# A minibinder against a NUDIX domain-containing protein

The starting design is a 70-residue minibinder with an N-terminal loop and two helices. It lies against a largely helical surface of its target, a NUDIX domain-containing protein from Eubacteriales. All structures and binding outcomes here come from a structure prediction model, and none has been measured in an assay.

Target sequence: MEYWDLYNEKREPLGRTMLRAASKPKGEYHVVVDIWTFNSNAEVLVTLRDHVKEYYPGYWENTSGSSQAGETSLQAAIRELHEETGIRVTAEDLTYLGTFVEEAAFVDTYALCKDVPIHEIQLQEHETIDAKWIDLESLNEMVEKQIIAPPIIERFNPIKEKLFDLIDASRSSDHD

Starting binder: QSSFQLFSVDDLLHIYMRRAERLREELVRLIREGSSPEEIEEVAQELERTLEKIVDVLRERERERRQQQQ

Backbone model:
């Protein structure tokens, strides 16, 4: 059973949890973590949602998931990245980019740079059916073709410049 | 329905031009150090791919300018 900590619109804890599948009262929020993984070639990692998924089946997305009760946002990002992709990181590998507020969630976005061969990505059976590294214009094309999960588009806008700066800085780094 | 782009044409051009310069510098360094032909070829191929992306971005910017003038 997965439980979520609840917050008000100012991100103050309400002191209670809710079950993942339950209806959330208006004005109450949980935390979602959103992770952009990129590599030294300025490519981003996207995963394909299984066609059996309730929401956005068959869409491509970055890594995301809900923070569980008792987790910090950063702990949730580390856990979600590992569960969805098999990538193992520590807190220092992740850069917090910002928070986007949705109707019922605070979305904390993180990024990391890591060179992982695609064959080392470990997919969750019945959750994710494909993964690939794509360049930035291919990502744009996926958005234009409406095959990127729609929530990503709004989440991206407030963190775009910071992600751009991180990708740009990793290209300017010449050290192993 | 949406025509939203996550990275603008100018964003892409900036990123790829900076990457091409880094790859050019790396290629020169590898040649000066006497690195293996295989290492040099890998960097040269990535530079070539990056230059192709720059050309594609420039074509997109030109299409946008022509549409705005009409």
């Amino acid at each position: 059973m997965e439980y979520w900590d609840l917050y008000n619109e100012k991100r103050e804890p309400l002191g209670r949890t809710m079950l993942r599948a339950a209806s959330k009262p208006k004005g109450e929020y949980h935390v979602v973590v959103d992770i952009w993984t990129f590599n030294s070639n300025a490519e981003v990692l996207v995963t394909l949602r299984d066609h059996v998924k309730e929401y956005y089946p068959g869409y491509w997305e970055n890594t995301s998931g809900s923070s569980q009760a008792g987790e910090t946002s950063l702990q949730a990002a580390i856990r979600e990245l590992h569960e969805e992709t098999g990538i193992r990181v520590t807190a220092e590998d992740l850069t917090y980019l910002g928070t986007f507020v949705e109707e019922a969630a605070f979305v904390d976005t993180y990024a990391l740079c890591k060179d992982v061969p695609i064959h080392e990505i470990q997919l969750q059976e019945h959750e994710t059916i494909d993964a690939k590294w794509i360049d930035l214009e291919s990502l744009n094309e996926m958005v234009e073709k409406q095959i990127i999960a729609p929530p990503i588009i709004e989440r991206f806008n407030p963190i775009k410049e910071k992600l751009f700066d991180l990708i740009d800085a990793s290209r300017s780094s010449d050290h192993d | 329905q949406s025509s939203f782009q996550l990275f603008s044409v100018d964003d892409l051009l900036h990123i790829y031009m900076r990457r091409a310069e880094r790859l050019r510098e790396e290629l020169v360094r590898l040649i000066r150090e006497g690195s293996s032909p295989e290492e040099i070829e890998e960097v040269a191929q990535e530079l070539e791919r990056t230059l192709e992306k720059i050309v594609d971005v420039l074509r997109e910017r030109e299409r946008e300018r022509r549409q705005q003038q009409q």

The binder's loop lays Phe4, Leu6 and Phe7 across a hydrophobic patch formed by target Leu136, Leu139, Val143, Ile153, Phe156 and Phe164. Its first helix runs past target Phe164 and Ile167 toward Asn41 and Arg171, and its second approaches the acidic target residues Asp135 and Glu137.

Each design alters the current lead, initially this starting binder, and is compared with it. Substitutions carry forward only when a design becomes the lead.

## The first helix and the adjoining loop

Design 1 combines Gln1Met, Leu12Glu and Arg19Met. Gln1 has no steady partner, Leu12 rests against target Leu136 and Glu137, and Arg19 hydrogen-bonds to target Asn41 and the Ser40 backbone. The combination is predicted to be damaging, and the binder's placement becomes uncertain. A plausible cause is the new glutamate, which brings negative charge beside the target's Glu137.

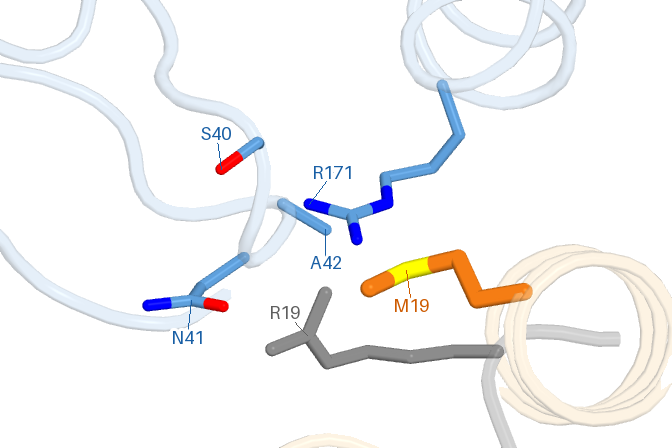
Arg19Met near target Ser40, Asn41 and Arg171, with the old side chain gray, the new one orange and target residues blue. The close-ups each come from a single predicted structure, whose polar contacts are dashed; some don't hold up in repeat predictions, and the text doesn't count them.

Design 2 makes Phe7Val and Asp11Met. Phe7 contacts target Leu136, Phe156 and Phe164, while Asp11 touches Phe164 and forms a salt bridge with target Lys160. The pair is predicted to be tolerated, with no real change. Valine keeps the same neighbors and the backbone hydrogen bond to target Asn140. Methionine loses the salt bridge but stays against Phe164, although binder Gln5 and His14 lose their contacts. Neither the ring nor the charge appears essential here.

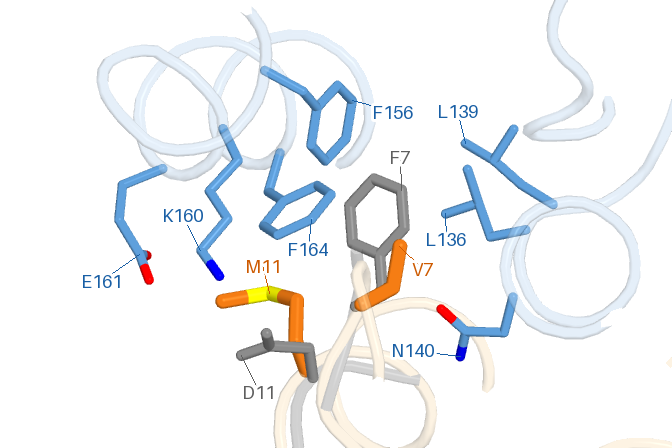
Phe7Val and Asp11Met beside target Leu136, Phe156, Lys160 and Phe164.

In design 3, Asp11Val replaces the partner of target Lys160, Ile15Tyr replaces a side chain lying on target Phe164 and Ile167, and Glu25Leu changes a position without steady contact. This set is predicted to be damaging, with no reliable placement. Since design 2 does without the salt bridge, likelier explanations are crowding by tyrosine or valine's poor fit to a helix.

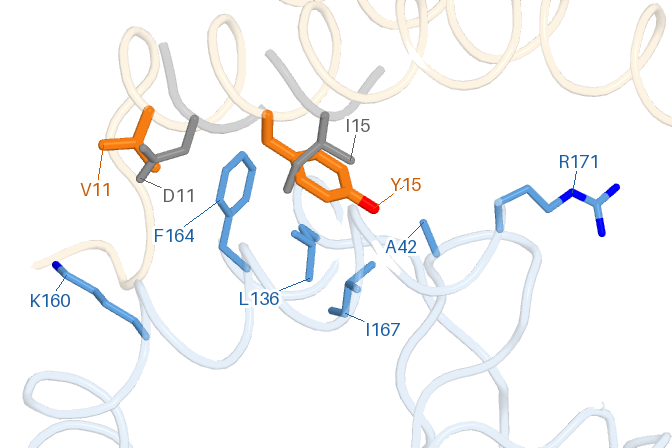
Ile15Tyr and Asp11Val near target Lys160, Phe164 and Ile167.

## The hydrophobic patch beneath positions 6 and 15

Design 4 pairs Leu6Phe with Ile15Gln. Leu6 nestles among target Leu139, Val143 and Phe156, its backbone hydrogen-bonded to Asn140 and Lys160, and Ile15 covers target Phe164 and Ile167. Together the substitutions are predicted to be damaging, and the model cannot place the binder confidently. The ring may be too large for leucine's space, or glutamine too polar for isoleucine's.

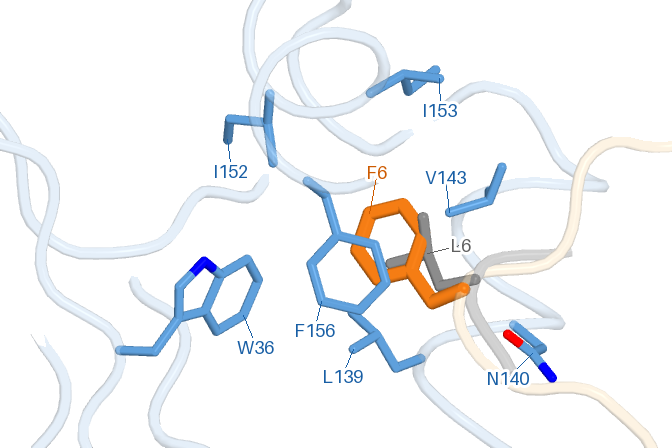
Leu6Phe among target Leu139, Val143, Ile153 and Phe156.

Design 5 changes the same two hydrophobic contacts through Leu6Asp and Ile15Met. The result is predicted to be severely damaging, again without a dependable arrangement. Aspartate is the stronger suspect, because burying a carboxylate among nonpolar groups strips away its water with little compensation. Methionine's share cannot be separated.

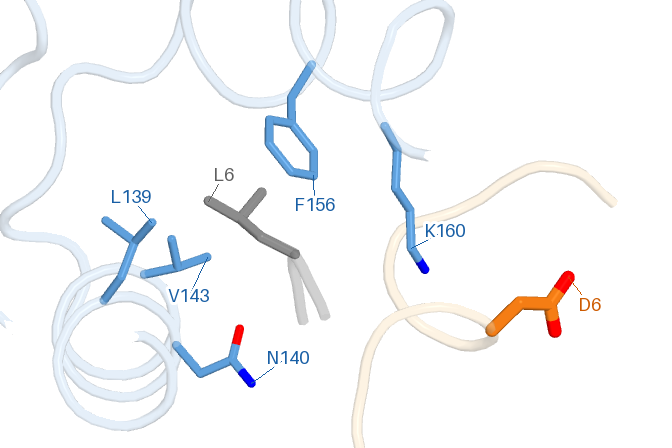
Leu6Asp near target Leu139, Val143 and Phe156, with the variant laid onto the earlier design's pose.

Design 6 alters those positions with Leu6Val and Ile15Thr and adds Gln5Arg, where glutamine leans on target Asn140. These substitutions are predicted to be damaging, leaving the docking unresolved. Valine and threonine are both smaller than the residues they replace and may underfill the patch, though arginine could also contribute.

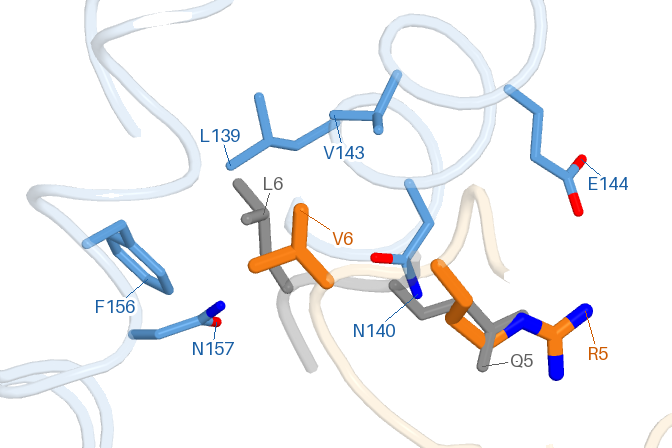
Leu6Val and Gln5Arg beside target Leu139, Asn140, Val143 and Phe156.

## The edges of the patch

Design 7 brings together Phe4Ile, Tyr16Gln and Lys53Thr. Phe4 touches target Val143 and Ile153, Tyr16 hydrogen-bonds to target Glu137 and the Leu136 backbone, and Lys53 lies against target Asp135. The model predicts a damaging effect and settles on no trustworthy complex. Removing tyrosine's long reach and a positive charge near the target's acidic edge could both matter.

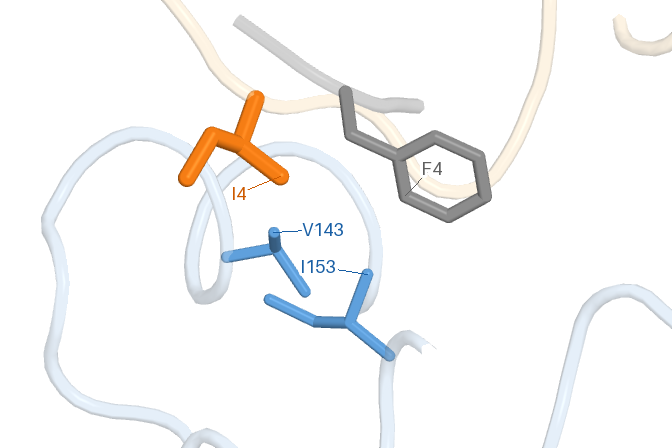
Phe4Ile next to target Val143 and Ile153.

Design 8 makes Arg19Leu and Asp56Arg. Arg19 hydrogen-bonds to target Ser40 and Asn41, and Asp56 sits near the like charge of target Glu137. This pair is predicted to be strongly advantageous and becomes the current lead. Arg56 forms a salt bridge with Glu137, Leu19 fits against target Asn41 and Arg171, and binder Arg22 picks up a hydrogen bond to the Ser40 backbone. Turning repulsion into attraction probably helps, as may removing a positive charge near Arg171, but neither substitution is tested alone.

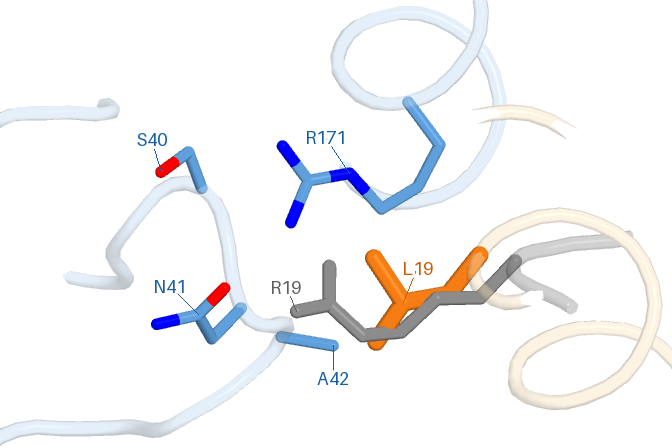
Arg19Leu beside target Ser40, Asn41 and Arg171.

## From the loop along the first helix

Design 9 combines Asp11Val, Ile15Asp and Leu19Asn. In the current lead, Asp11 pairs with target Lys160, Ile15 contacts target Leu136, Phe164 and Ile167, and Leu19 meets target Asn41 and Arg171. The changes are predicted to be highly damaging, and no convincing binding mode emerges. Aspartate would put a charge on a nonpolar surface, and all three replacements favor helices less than leucine does, so fit and folding may both suffer.

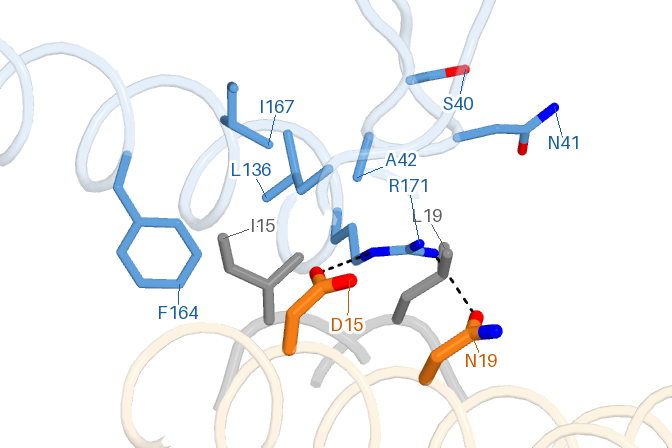
Ile15Asp and Leu19Asn near target Asn41, Phe164, Ile167 and Arg171.

Design 10 carries Phe7Gln, Leu19Trp and Arg22Glu. Phe7 lies on target Leu136 and Phe156, Leu19 adjoins target Asn41 and Arg171, and Arg22 reaches target Ser40, Arg171 and, through a salt bridge, Asp174. A large, damaging effect is predicted, with the binder's position left in doubt. A polar group in the patch, a bulky indole and a reversed charge could each account for it.

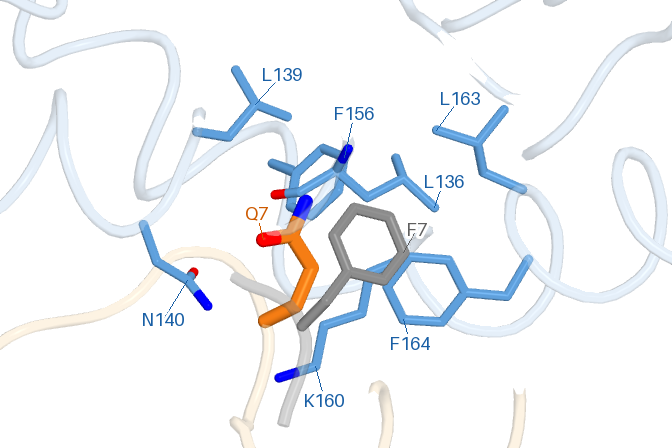
Phe7Gln among target Leu136, Leu139, Phe156 and Phe164.

Design 11 makes Phe7Leu, Tyr16Leu and Glu46Asp. Phe7 covers target Leu136 and Phe156, Tyr16 now hydrogen-bonds to the backbone of target Glu137, and Glu46 touches target Asn41. The trio is predicted to be very damaging. Leu7 still occupies the patch, but Leu16 has no steady partner and Asp46 only grazes Asn41. Binder Leu6 also loses its hydrogen bond to target Lys160. Given that valine serves at position 7 in design 2, the loss of tyrosine or the shortened acid seems the likelier cause.

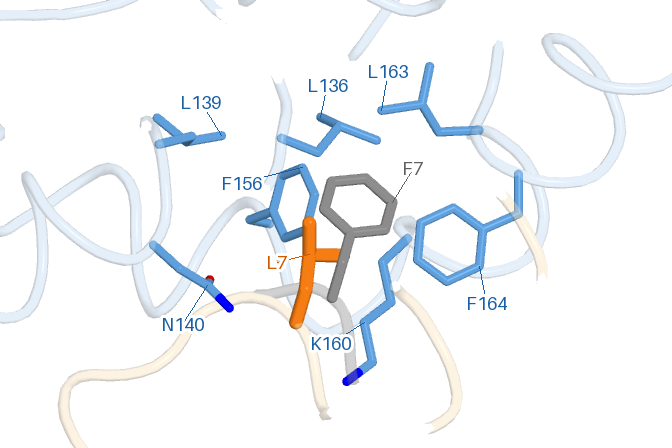
Phe7Leu near target Leu136, Asn140, Phe156 and Phe164.

Design 12 joins Phe4Trp, Phe7Leu and Leu12Tyr, replacing contacts with target Val143 and Ile153, Leu136 and Phe156, and Leu136 and Glu137, respectively. It is predicted to be severely damaging and cannot be docked with confidence. The larger rings may crowd the interface. Leu7 appears in design 11 as well, so it cannot be cleared.

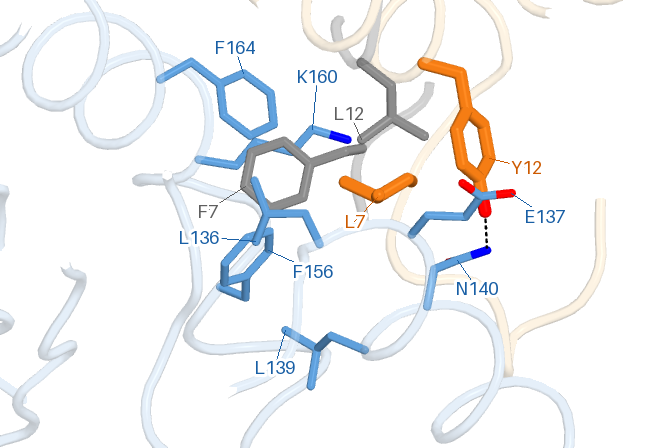
Phe7Leu and Leu12Tyr beside target Leu136, Glu137 and Phe156.

In design 13, Arg18Gln replaces the salt-bridge partner of target Asp168, and Leu19Asp replaces the leucine against target Asn41 and Arg171. The model predicts that the pair is strongly damaging. Gln18 only brushes Asp168, and although Asp19 forms a salt bridge with Arg171, binder Ile15 loses contact with target Leu136 and Ile167. Binder Glu60 also comes near the like-charged target Glu144. The new ion pair apparently cannot repay the disturbance elsewhere.

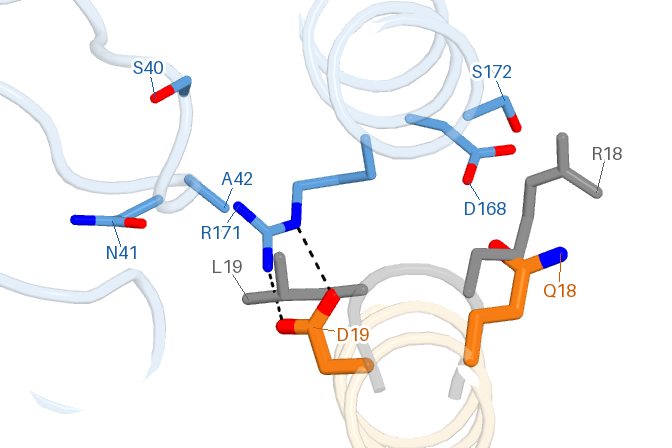
Leu19Asp and Arg18Gln near target Asn41, Asp168 and Arg171.

Design 14 makes Asp11Glu, Leu12Ile and Val57Ala. Asp11 contacts target Lys160 and Phe164, Leu12 meets target Leu136 and Glu137, and Val57 just skims Glu137. These substitutions are predicted to be advantageous, and the design becomes the current lead. Glu11 and Ile12 keep their predecessors' partners, while Ala57 gains a backbone hydrogen bond to Glu137.

Binder Phe7, Ile15 and Leu23 add contacts with target Lys160, Asp168 and Arg171, respectively, although binder Arg22 loses its bond to target Ser40 and binder Lys53 its salt bridge to target Asp135. The helices may simply seat better, with no single substitution clearly responsible.

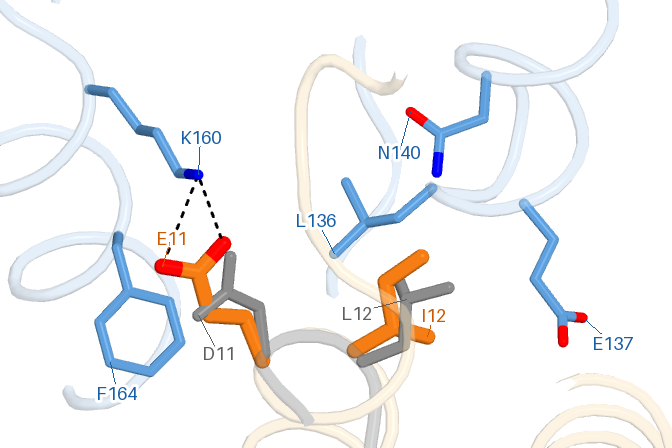
Leu12Ile and Asp11Glu beside target Leu136, Glu137, Lys160 and Phe164.

## The rim around position 4

Design 15 pairs Phe4Pro with Glu64Gln. Phe4 now touches only target Ile153, and Glu64 has no steady partner. The pair is predicted to be tolerated, leaving the current lead in place. Proline contacts target Val143 and Ile153, and Gln64 stays uninvolved, suggesting that this rim does not need an aromatic ring.

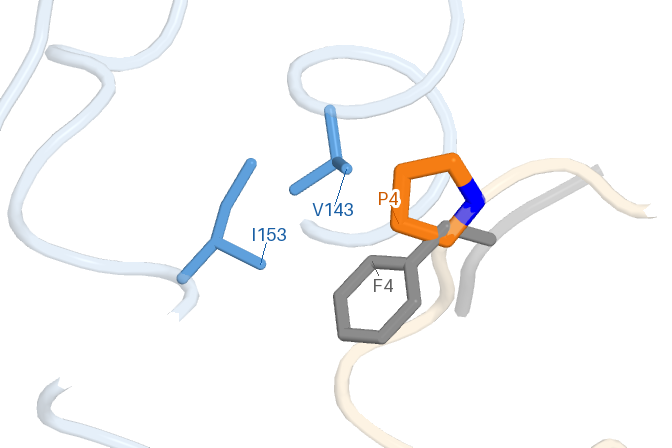
Phe4Pro beside target Val143 and Ile153.

Design 16 again uses Phe4Pro at the contact with target Ile153, adding Ser8Thr, where serine grazes target Lys160, and Ser36Pro, at a position without steady contact. Predicted binding is essentially unchanged, so these are tolerated. Pro4 rests on target Val143, and the other two positions remain peripheral, which probably explains their indifference.

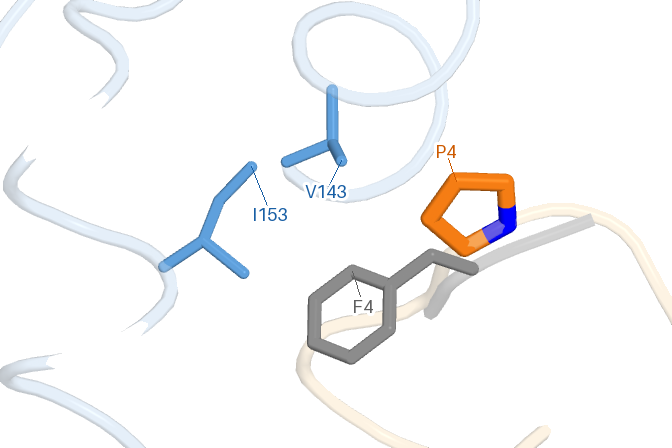
Phe4Pro with target Val143 and Ile153.

Design 17 combines Phe4Pro with Leu23Phe and Gln69Ala. Phe4 touches target Ile153, Leu23 lies against target Arg171, and Gln69 has no lasting contact. This combination is predicted to be damaging. Pro4 makes only glancing contacts, Phe23 merely brushes target Ser40 and Asn41, and binder Leu19 and Glu46 lose target Arg171 and Asn41, respectively. Binder Tyr16 and Lys53 gain polar bonds, apparently not enough to compensate. With proline tolerated twice and Ala69 uninvolved, the bulkier Phe23 is the likeliest cause.

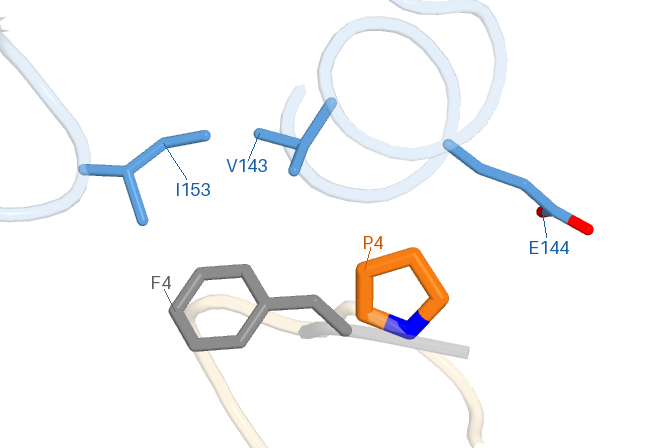
Phe4Pro near target Val143, Glu144 and Ile153.

Design 18 makes Phe4Tyr, Gln5Ile and Arg29Thr. Phe4 contacts target Ile153, Gln5 leans on target Asn140, and Arg29 has no steady partner. The set is predicted to be tolerated, with no clear gain. Tyr4 only skims the rim, Ile5 touches target Asn140 and Glu144, and Thr29 stays uninvolved, while binder Phe7 loses target Lys160. These small exchanges seem to balance.

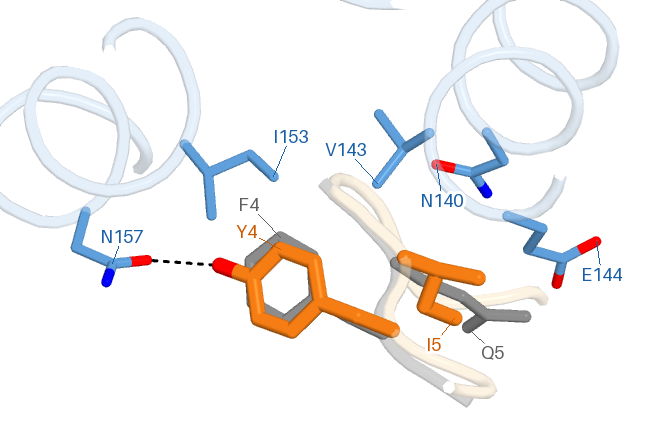
Phe4Tyr and Gln5Ile near target Asn140, Val143, Glu144 and Ile153.

## What the target wants

The best design overall is design 14, which carries Asp11Glu, Leu12Ile, Arg19Leu, Asp56Arg and Val57Ala. Its modelled interface is confident, and its predicted binding is far better than the starting binder's.

Final binder: QSSFQLFSVDEILHIYMRLAERLREELVRLIREGSSPEEIEEVAQELERTLEKIVRALRERERERRQQQQ

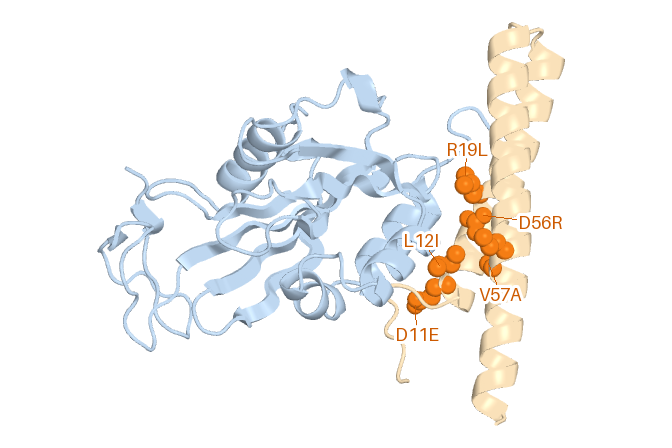
The whole final complex, with the target pale blue, the binder pale orange and side chains that differ from the start as orange spheres.

Because substitutions always come in groups, preferences at single positions are inferences. The predictions favor a hydrophobic center, with binder Leu6 and Ile15 on the target surface spanning Leu136, Leu139, Val143, Phe156, Phe164 and Ile167. Every design that replaces either fares worse. Binder position 7 suits phenylalanine or valine, and position 12 leucine or isoleucine. The loop's backbone hydrogen bonds to target Asn140 and Lys160 appear worth preserving.

Around that center, the predictions favor complementary charges: binder Arg56 by target Asp135 and Glu137, Arg18 by target Asp168 and, less strictly, Glu11 by target Lys160. They also favor keeping binder Tyr16, with leucines at positions 19 and 23 against target Arg171. Position 4 is more forgiving, accepting proline or tyrosine.

The predictions disfavor polar or charged groups on the hydrophobic patch, acidic side chains facing target Glu137, and bulky rings at binder positions 6, 12, 15, 19 and 23.